Nanobody variants against a bacterial FeS cluster biogenesis domain-containing protein

Target sequence: MLTVSESALEQIAAYFKGKDVSPIRIFLNHGGCSGPSLGLALDDPKETDETIKVNDFTFTVDKALLQQVQPVNIDFRQYGFKIDCSVDFGGGCGSSCPSKGCCGS

Starting nanobody, numbered sequentially along the chain: QVKLQESGGGLVQPGESLTLSCAVSVRDAIIIEMGWYRQAPGKQREMVASIFGGILIDYLDSVKGRFTVSRDNTKNTVKLQMNSLKPEDTAIYYCNALIRRRGPEYDYWGQGTQVTVSS

Predicted structure:
Amino acid sequence: MLTVSESALEQIAAYFKGKDVSPIRIFLNHGGCSGPSLGLALDDPKETDETIKVNDFTFTVDKALLQQVQPVNIDFRQYGFKIDCSVDFGGGCGSSCPSKGCCGS
Amino acid sequence: QVKLQESGGGLVQPGESLTLSCAVSVRDAIIIEMGWYRQAPGKQREMVASIFGGILIDYLDSVKGRFTVSRDNTKNTVKLQMNSLKPEDTAIYYCNALIRRRGPEYDYWGQGTQVTVSS
């Protein structure tokens, strides 16, 4: 299950203004100091994906990933998009980041 | 007042990797979009990778699967991990940021960093 807030839809519409509209992939980002998180990328659906239409936009996501993290909520807050899901990607990148380059910048 | 500082370019062999980094110095502003563009000799500048709203990523088709863009949400830093480099990736790479302070949004550009992939 995917929900996209009205504010997020407005920002996505603004992003695509003057551009060809593309499906938006919800994906699991494994990199970074904060641990795994959900991200968004422009991409075409694959055979292993679930596609979900919200307003004039199409979201695509791997079926197995969706089952693991649903319900997914996409919101736009003061400084950018926020994606919430059922999984708490705990842990943090304190002063002991495994790769010193990923947290210190 | 707005400064974009690129680093990480250089000369490499095909198949090798480079990581570009760009730090954006700005106060009291909202960074709407950050990304990387490149310009090869005799060609127009083209978008390589971008992050809108801190999360929404777009890539140039020819670099998908090889390049990864990321942003440190706390540091106004964008990185481009370039793997499996090809001679066709040779270009000057520019950091770009779309920033709103008070009023309209403006694009800001770094000075560029040369990436050369030799055969």

All structures and binding effects described here are computed, and none has been measured.

Variant 1. F52Y and G53Y are made together in the binder's CDR2. In the starting design, F52 rests against target Q11, Y15 and F81, while G53 forms a backbone hydrogen bond with F81. The variant ranks better and becomes the current lead. Y52 keeps the aromatic contacts and hydrogen-bonds to Q11. Y53 gives up the backbone bond but lies against target F76, Y79, G80 and F81, and binder I55 loses touch with G39 and I83. Both the new polar contact and the extra ring on an aromatic patch could help, but their shares cannot be separated.

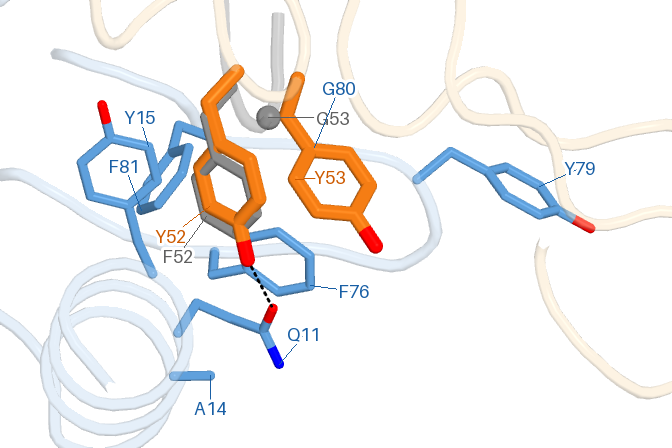
F52Y and G53Y near target Q11, Y15, F76 and F81, with old side chains in gray, new ones in orange and target residues in blue. Only one of the repeated predictions is pictured each time, with dashes for its possible hydrogen bonds; some don't hold up in repeat predictions, and the text doesn't count them.

Variant 2. I55F puts a ring in place of a CDR2 isoleucine that touches target L40 and F81 and hydrogen-bonds to the L40 backbone. Predicted binding is sharply reduced. F55 reaches target I83 as well, but the backbone bond disappears and binder Y53 loses contact with Y79. The ring may be too bulky to sit comfortably beside this target strand.

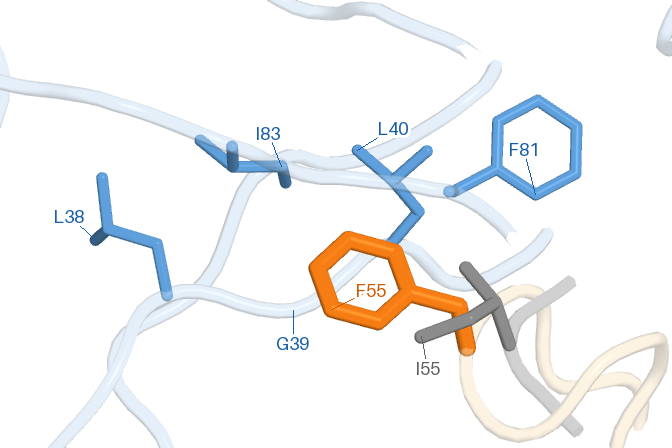
I55F beside target L40, F81 and I83.

Variant 3. Y52D replaces the binder tyrosine that bonds to Q11 and leans on Y15 and F81 of the target. This is predicted to be highly damaging, and the complex cannot be modelled reliably. Aspartate is probably too short to cover the two target rings, and it brings a charge to a largely nonpolar surface.

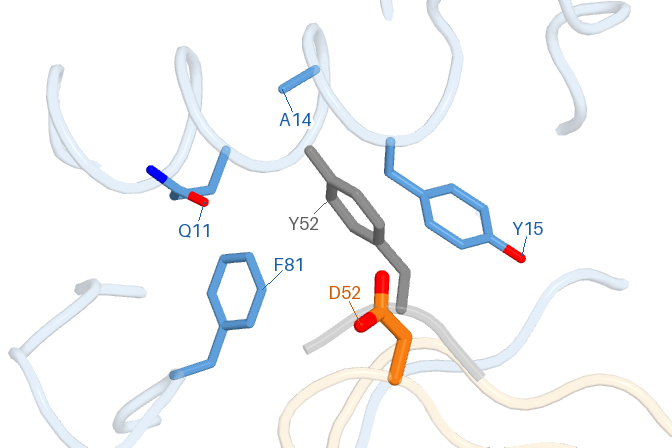
Y52D with target Q11, A14, Y15 and F81.

Variant 4. I55Y changes the isoleucine whose side chain and backbone both engage target L40, next to F81. The variant ranks far worse. Y55 keeps the backbone bond but trades the nonpolar L40 contact for one with I83. Binder L56 gains target L42, while Y53 loses Y79. Since the bond survives here, ring bulk is a better explanation for both aromatic replacements than loss of that bond.

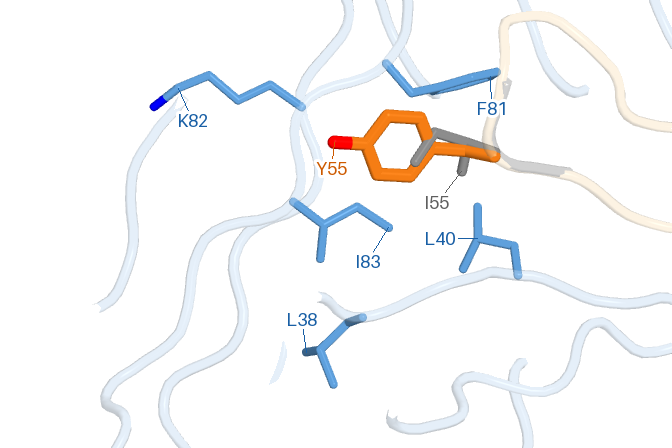
I55Y among target L38, L40, F81 and I83.

Variant 5. L56G removes the CDR2 side chain that sits against target Y15 and L40. The result is expected to be a much weaker binder, and no dependable binding arrangement emerges. Glycine likely leaves a hydrophobic space between the target's helix and strand unfilled, and may also loosen the binder's backbone.

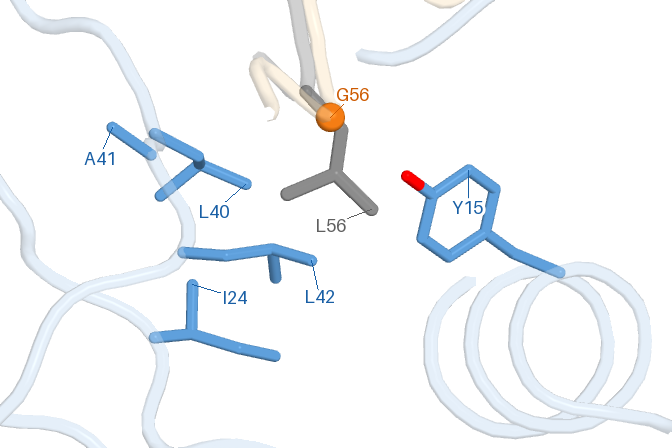
L56G overlaid on the lead's pose, with target Y15, I24, L40 and L42.

Variant 6. I55Y is combined with L56I. In the current lead, both positions touch target L40, with I55 also meeting F81 and L56 meeting Y15. Predicted binding is greatly reduced. Y55 again shifts from L40 toward I83 while keeping its backbone bond, and I56 retains Y15 and L40 and adds F81. I55Y alone carries a large penalty, so this shows only that L56I does not rescue it.

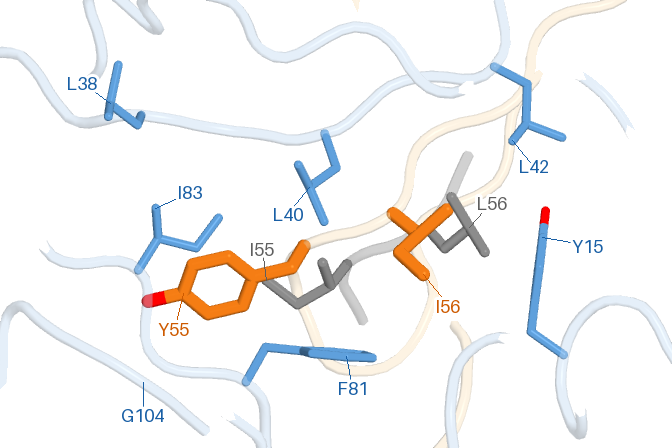
I55Y and L56I near target Y15, L40, F81 and I83.

Variant 7. Y53W and L56F enlarge two binder side chains, the first lying on target F76, Y79, G80 and F81, the second on Y15 and L40. The pair ranks far worse, and the binder's placement is too uncertain for contacts to be read. Crowding is plausible, though it cannot be assigned to either replacement.

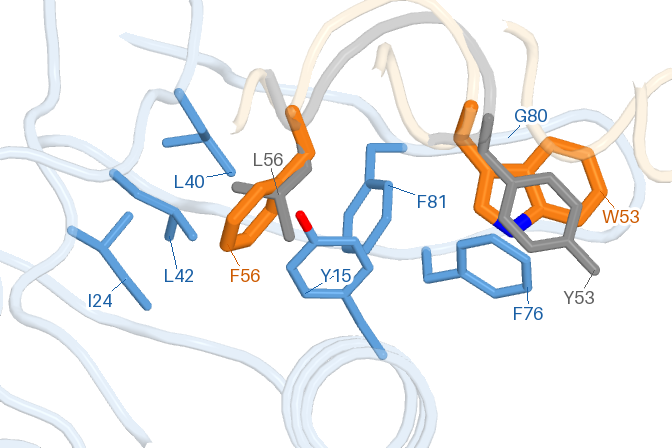
Y53W and L56F with target Y15, L40, F76 and F81.

Variant 8. Y53F takes the hydroxyl off the binder ring that covers target F76, Y79, G80 and F81. Predicted binding is essentially unchanged, and the current lead keeps Y53. Phenylalanine touches the same residues, which suggests that the ring does the work here and the hydroxyl adds little.

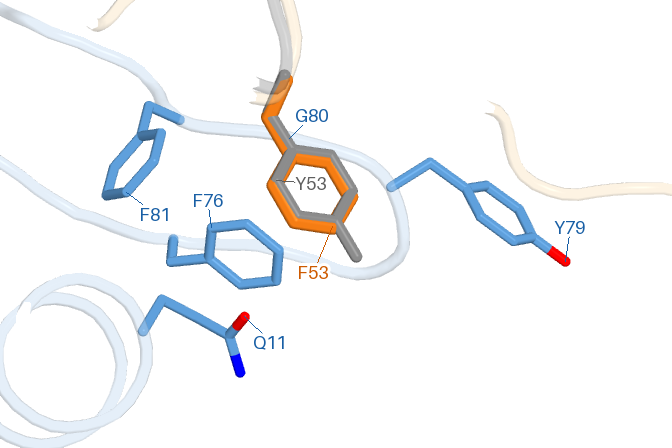
Y53F against target F76, Y79, G80 and F81.

Variant 9. I57E puts an acid at a CDR2 position that touches target A41 and hydrogen-bonds, backbone to backbone, with L40 and L42. The replacement is predicted to be advantageous, and this variant becomes the current lead. E57 preserves those interactions and also reaches target F27. Its longer side chain may lay its methylene groups against that ring while leaving the charge in solvent. No salt bridge appears for E57, so the contacts show no specific role for the charge.

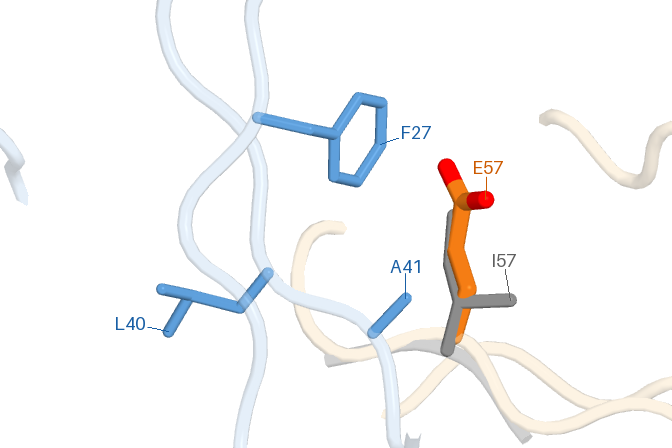
I57E beside target F27, L40 and A41.

Variant 10. Y53L substitutes an aliphatic side chain for the tyrosine, which in the current lead contacts target F76, G80 and F81. The variant is expected to be a weaker binder. L53 keeps F76 and F81 and touches Q11, but misses G80. Binder Y52 loses F81, while L56 gains L42. Hydrophobicity alone seems insufficient, perhaps because a flat ring fits better over the target's glycine.

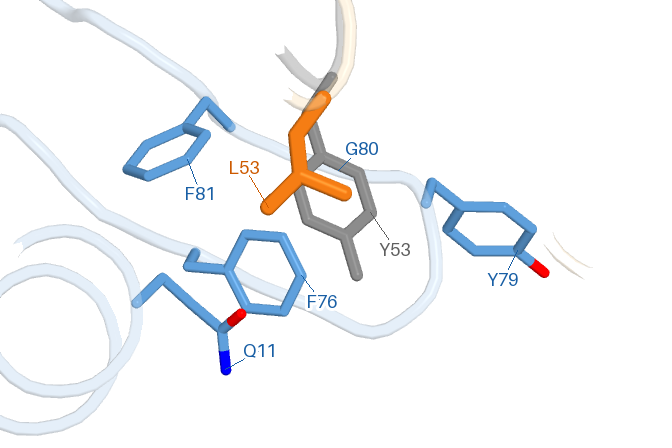
Y53L near target Q11, F76, G80 and F81.

Variant 11. Y53K places a flexible, positively charged side chain where the tyrosine meets target F76, G80 and F81. It ranks worse. K53 hydrogen-bonds to Q11 and still touches F76 and F81, and binder L56 gains L42. As with leucine, the G80 contact is gone, and the new bond apparently does not make up for the missing ring.

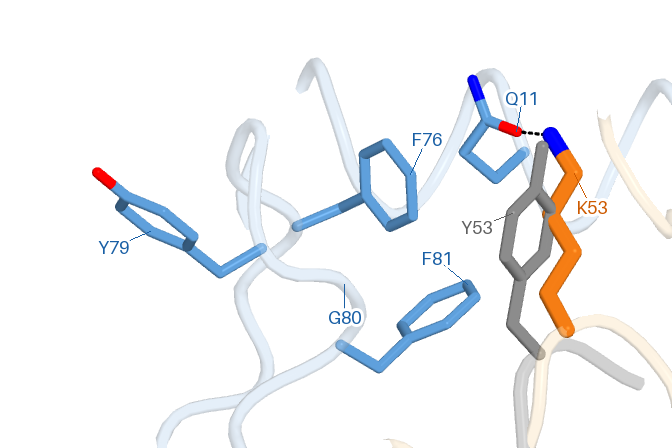
Y53K near target Q11, F76, G80 and F81.

Variant 12. L56Q introduces an amide in place of the leucine, which now contacts target Y15, L40 and A41. Predicted binding is strongly reduced, and the modelled complex is unreliable. Glutamine is close to leucine in size, so together with the glycine result this suggests that the site needs a nonpolar side chain to fill it.

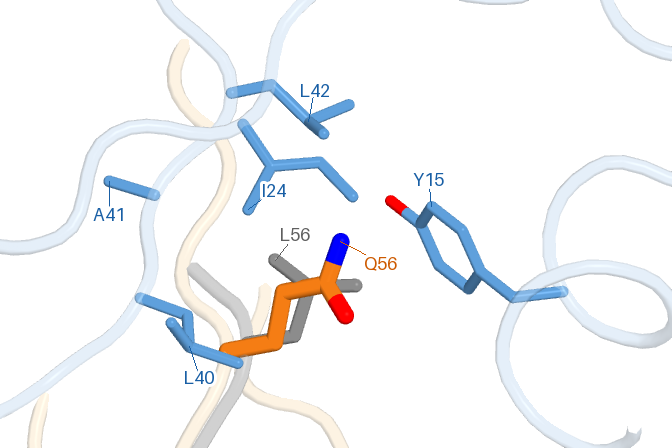
L56Q overlaid on the lead's pose, with target Y15, L40, A41 and L42.

Variant 13. Y53T and D58N alter the ring on target F76, G80 and F81 and the CDR2 aspartate that touches L42. Together they are predicted to be very damaging. T53 holds on to F76 and F81 but not G80, while N58 still touches L42. Losing the ring fits the leucine and lysine results, but removing the charge at binder position 58 could contribute too.

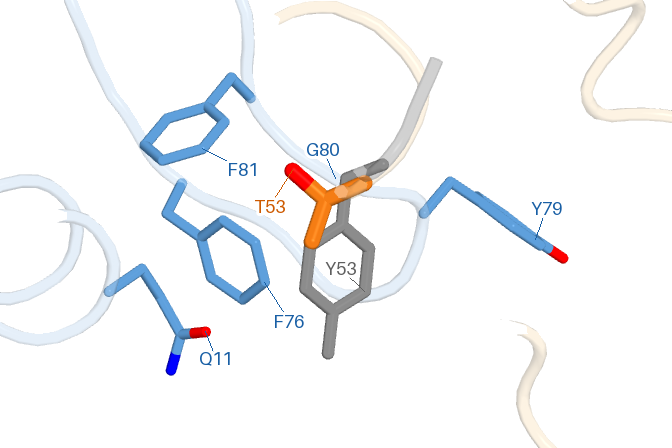
Y53T with target Q11, F76, G80 and F81.

Variant 14. I55F is paired with R101E. In the current lead, I55 contacts target L40, F81 and I83 and bonds to the L40 backbone, whereas R101 in CDR3 has no consistent contact with the target. The variant ranks far worse. F55 touches the same residues but again loses the backbone bond, binder L56 gains L42, and E101 makes no lasting contact. The earlier I55F result could account for the drop, leaving the effect of the charge reversal unknown.

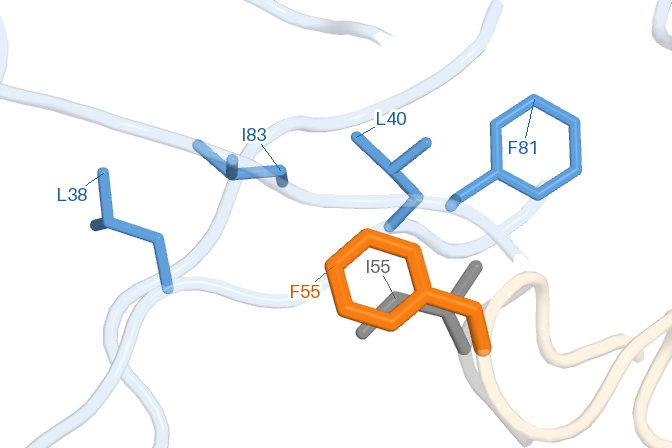
I55F beside target L38, L40, F81 and I83.

Variant 15. Y53F and L56D change the tyrosine on target F76, G80 and F81 and the leucine on Y15, L40 and A41. This combination is expected to be a far weaker binder, with no trustworthy placement on the target. Y53F was tolerated in the previous lead, so L56D is the likely cause. Burying a carboxylate in a nonpolar site should be costly.

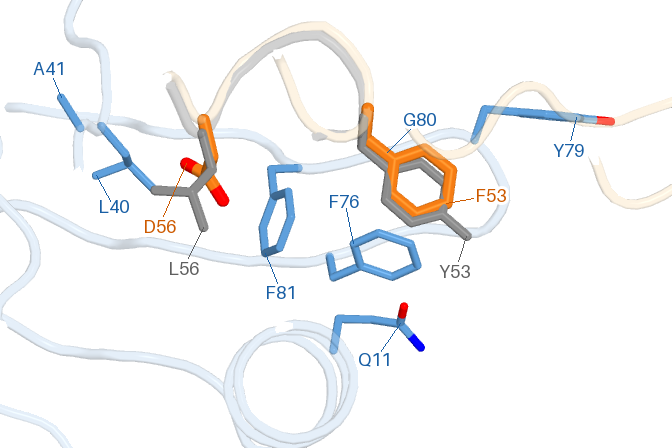
Y53F and L56D overlaid on the lead's pose, with target L40, A41, F76 and F81.

Variant 16. Y53W and L56F are now made in the lead carrying E57, where Y53 covers target F76, G80 and F81 and L56 meets Y15, L40 and A41. Predicted binding is again greatly reduced. This time contacts can be read: W53 keeps the tyrosine's partners, and F56 loses A41 but touches I12, Y15, F16, I24, L40 and L42. These broader contacts do not explain the drop. Accommodating the larger rings may strain the fit, but neither is tested alone.

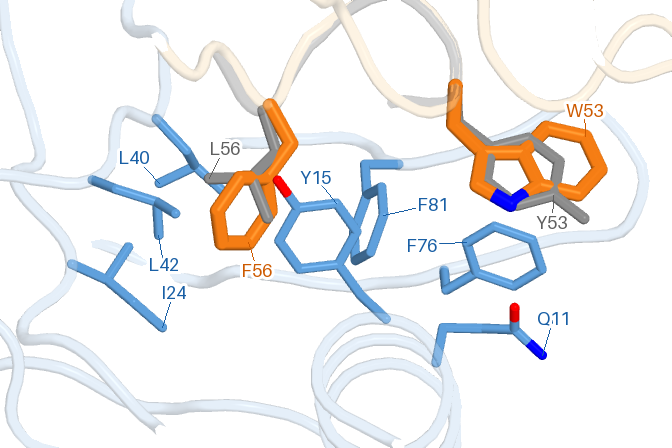
Y53W and L56F among target Y15, I24, L40, L42, F76 and F81.

Variant 17. Y52S shortens the binder residue that hydrogen-bonds to target Q11, including its backbone, and rests on Y15 and F81. The variant ranks far worse and has no well-defined position on the target. Serine has a hydroxyl but lacks tyrosine's reach and flat surface. As with aspartate, loss of the ring is the likely problem.

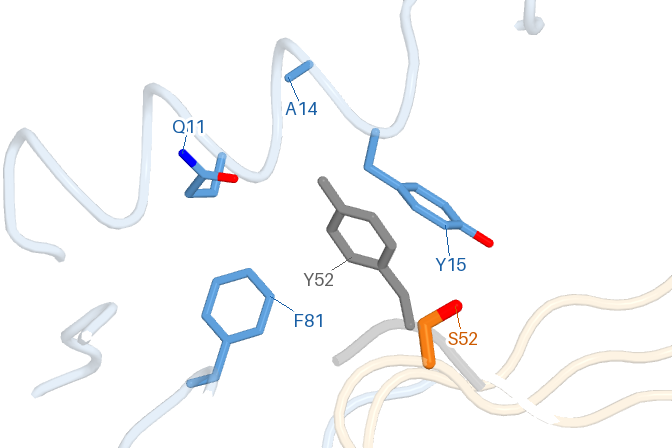
Y52S with target Q11, A14, Y15 and F81.

Variant 18. E33N neutralizes a CDR1 glutamate that only grazes target Y15 and K19. The replacement is predicted to be tolerated, with no clear gain, and is not carried forward. N33 makes no persistent contact, and binder L56 picks up L42. Any attraction between the glutamate and the target's loop lysine seems to matter little.

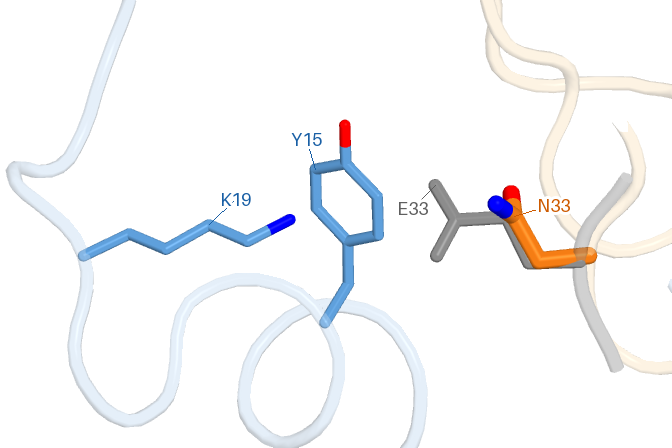
E33N near target Y15 and K19.

Variant 19. I55Y and E57L change two binder residues that pair with the target backbone, I55 at L40 and E57 at L40 and L42. Their side chains touch L40, F81 and I83, and F27 and A41, respectively. Predicted binding is much reduced. The backbone bonds persist and L57 keeps the glutamate's partners, but Y55 again loses the nonpolar L40 contact. The known penalty of I55Y prevents a separate verdict on E57L.

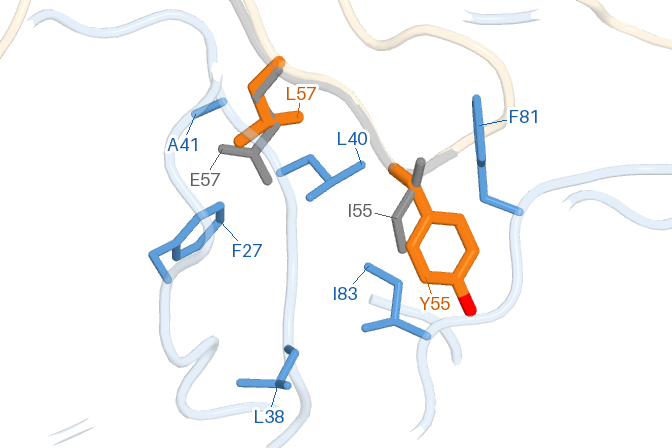
I55Y and E57L beside target F27, L40, A41, F81 and I83.

The best design overall is variant 9, which carries F52Y, G53Y and I57E. It ranks far better than the starting nanobody, and its interface is predicted with moderate confidence.

Final sequence: QVKLQESGGGLVQPGESLTLSCAVSVRDAIIIEMGWYRQAPGKQREMVASIYYGILEDYLDSVKGRFTVSRDNTKNTVKLQMNSLKPEDTAIYYCNALIRRRGPEYDYWGQGTQVTVSS

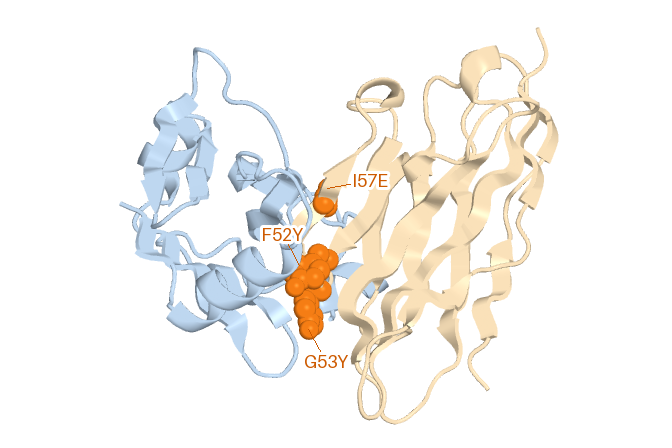
The final complex, with the target in pale blue, the binder in pale orange and side chains that differ from the start as orange spheres.

Against this target, the predictions favor a CDR2 that pairs with the backbone at L40 and L42 while covering the neighboring aromatic and aliphatic surface. Binder position 52 is best served by a ring against target Y15 and F81, with tyrosine also bonding to Q11. Position 53 favors tyrosine or phenylalanine over target F76, G80 and F81. Position 55 favors the compact isoleucine against L40, F81 and I83, and position 56 the nonpolar leucine against Y15, L40 and A41. At position 57, glutamate is preferred to isoleucine, keeping the backbone pairing and reaching F27. Binder D58 touches target L42, and framework K64 forms a salt bridge with target D43, though neither is tested in isolation.

The predictions argue against short polar residues at binder position 52, nonaromatic residues at 53, aromatic rings at 55, and glycine or polar residues at 56. Enlarging 53 and 56 together is also disfavored, even where it adds contacts. Side chains that match the shape and nonpolar character of this surface fare better than those that merely touch more of it.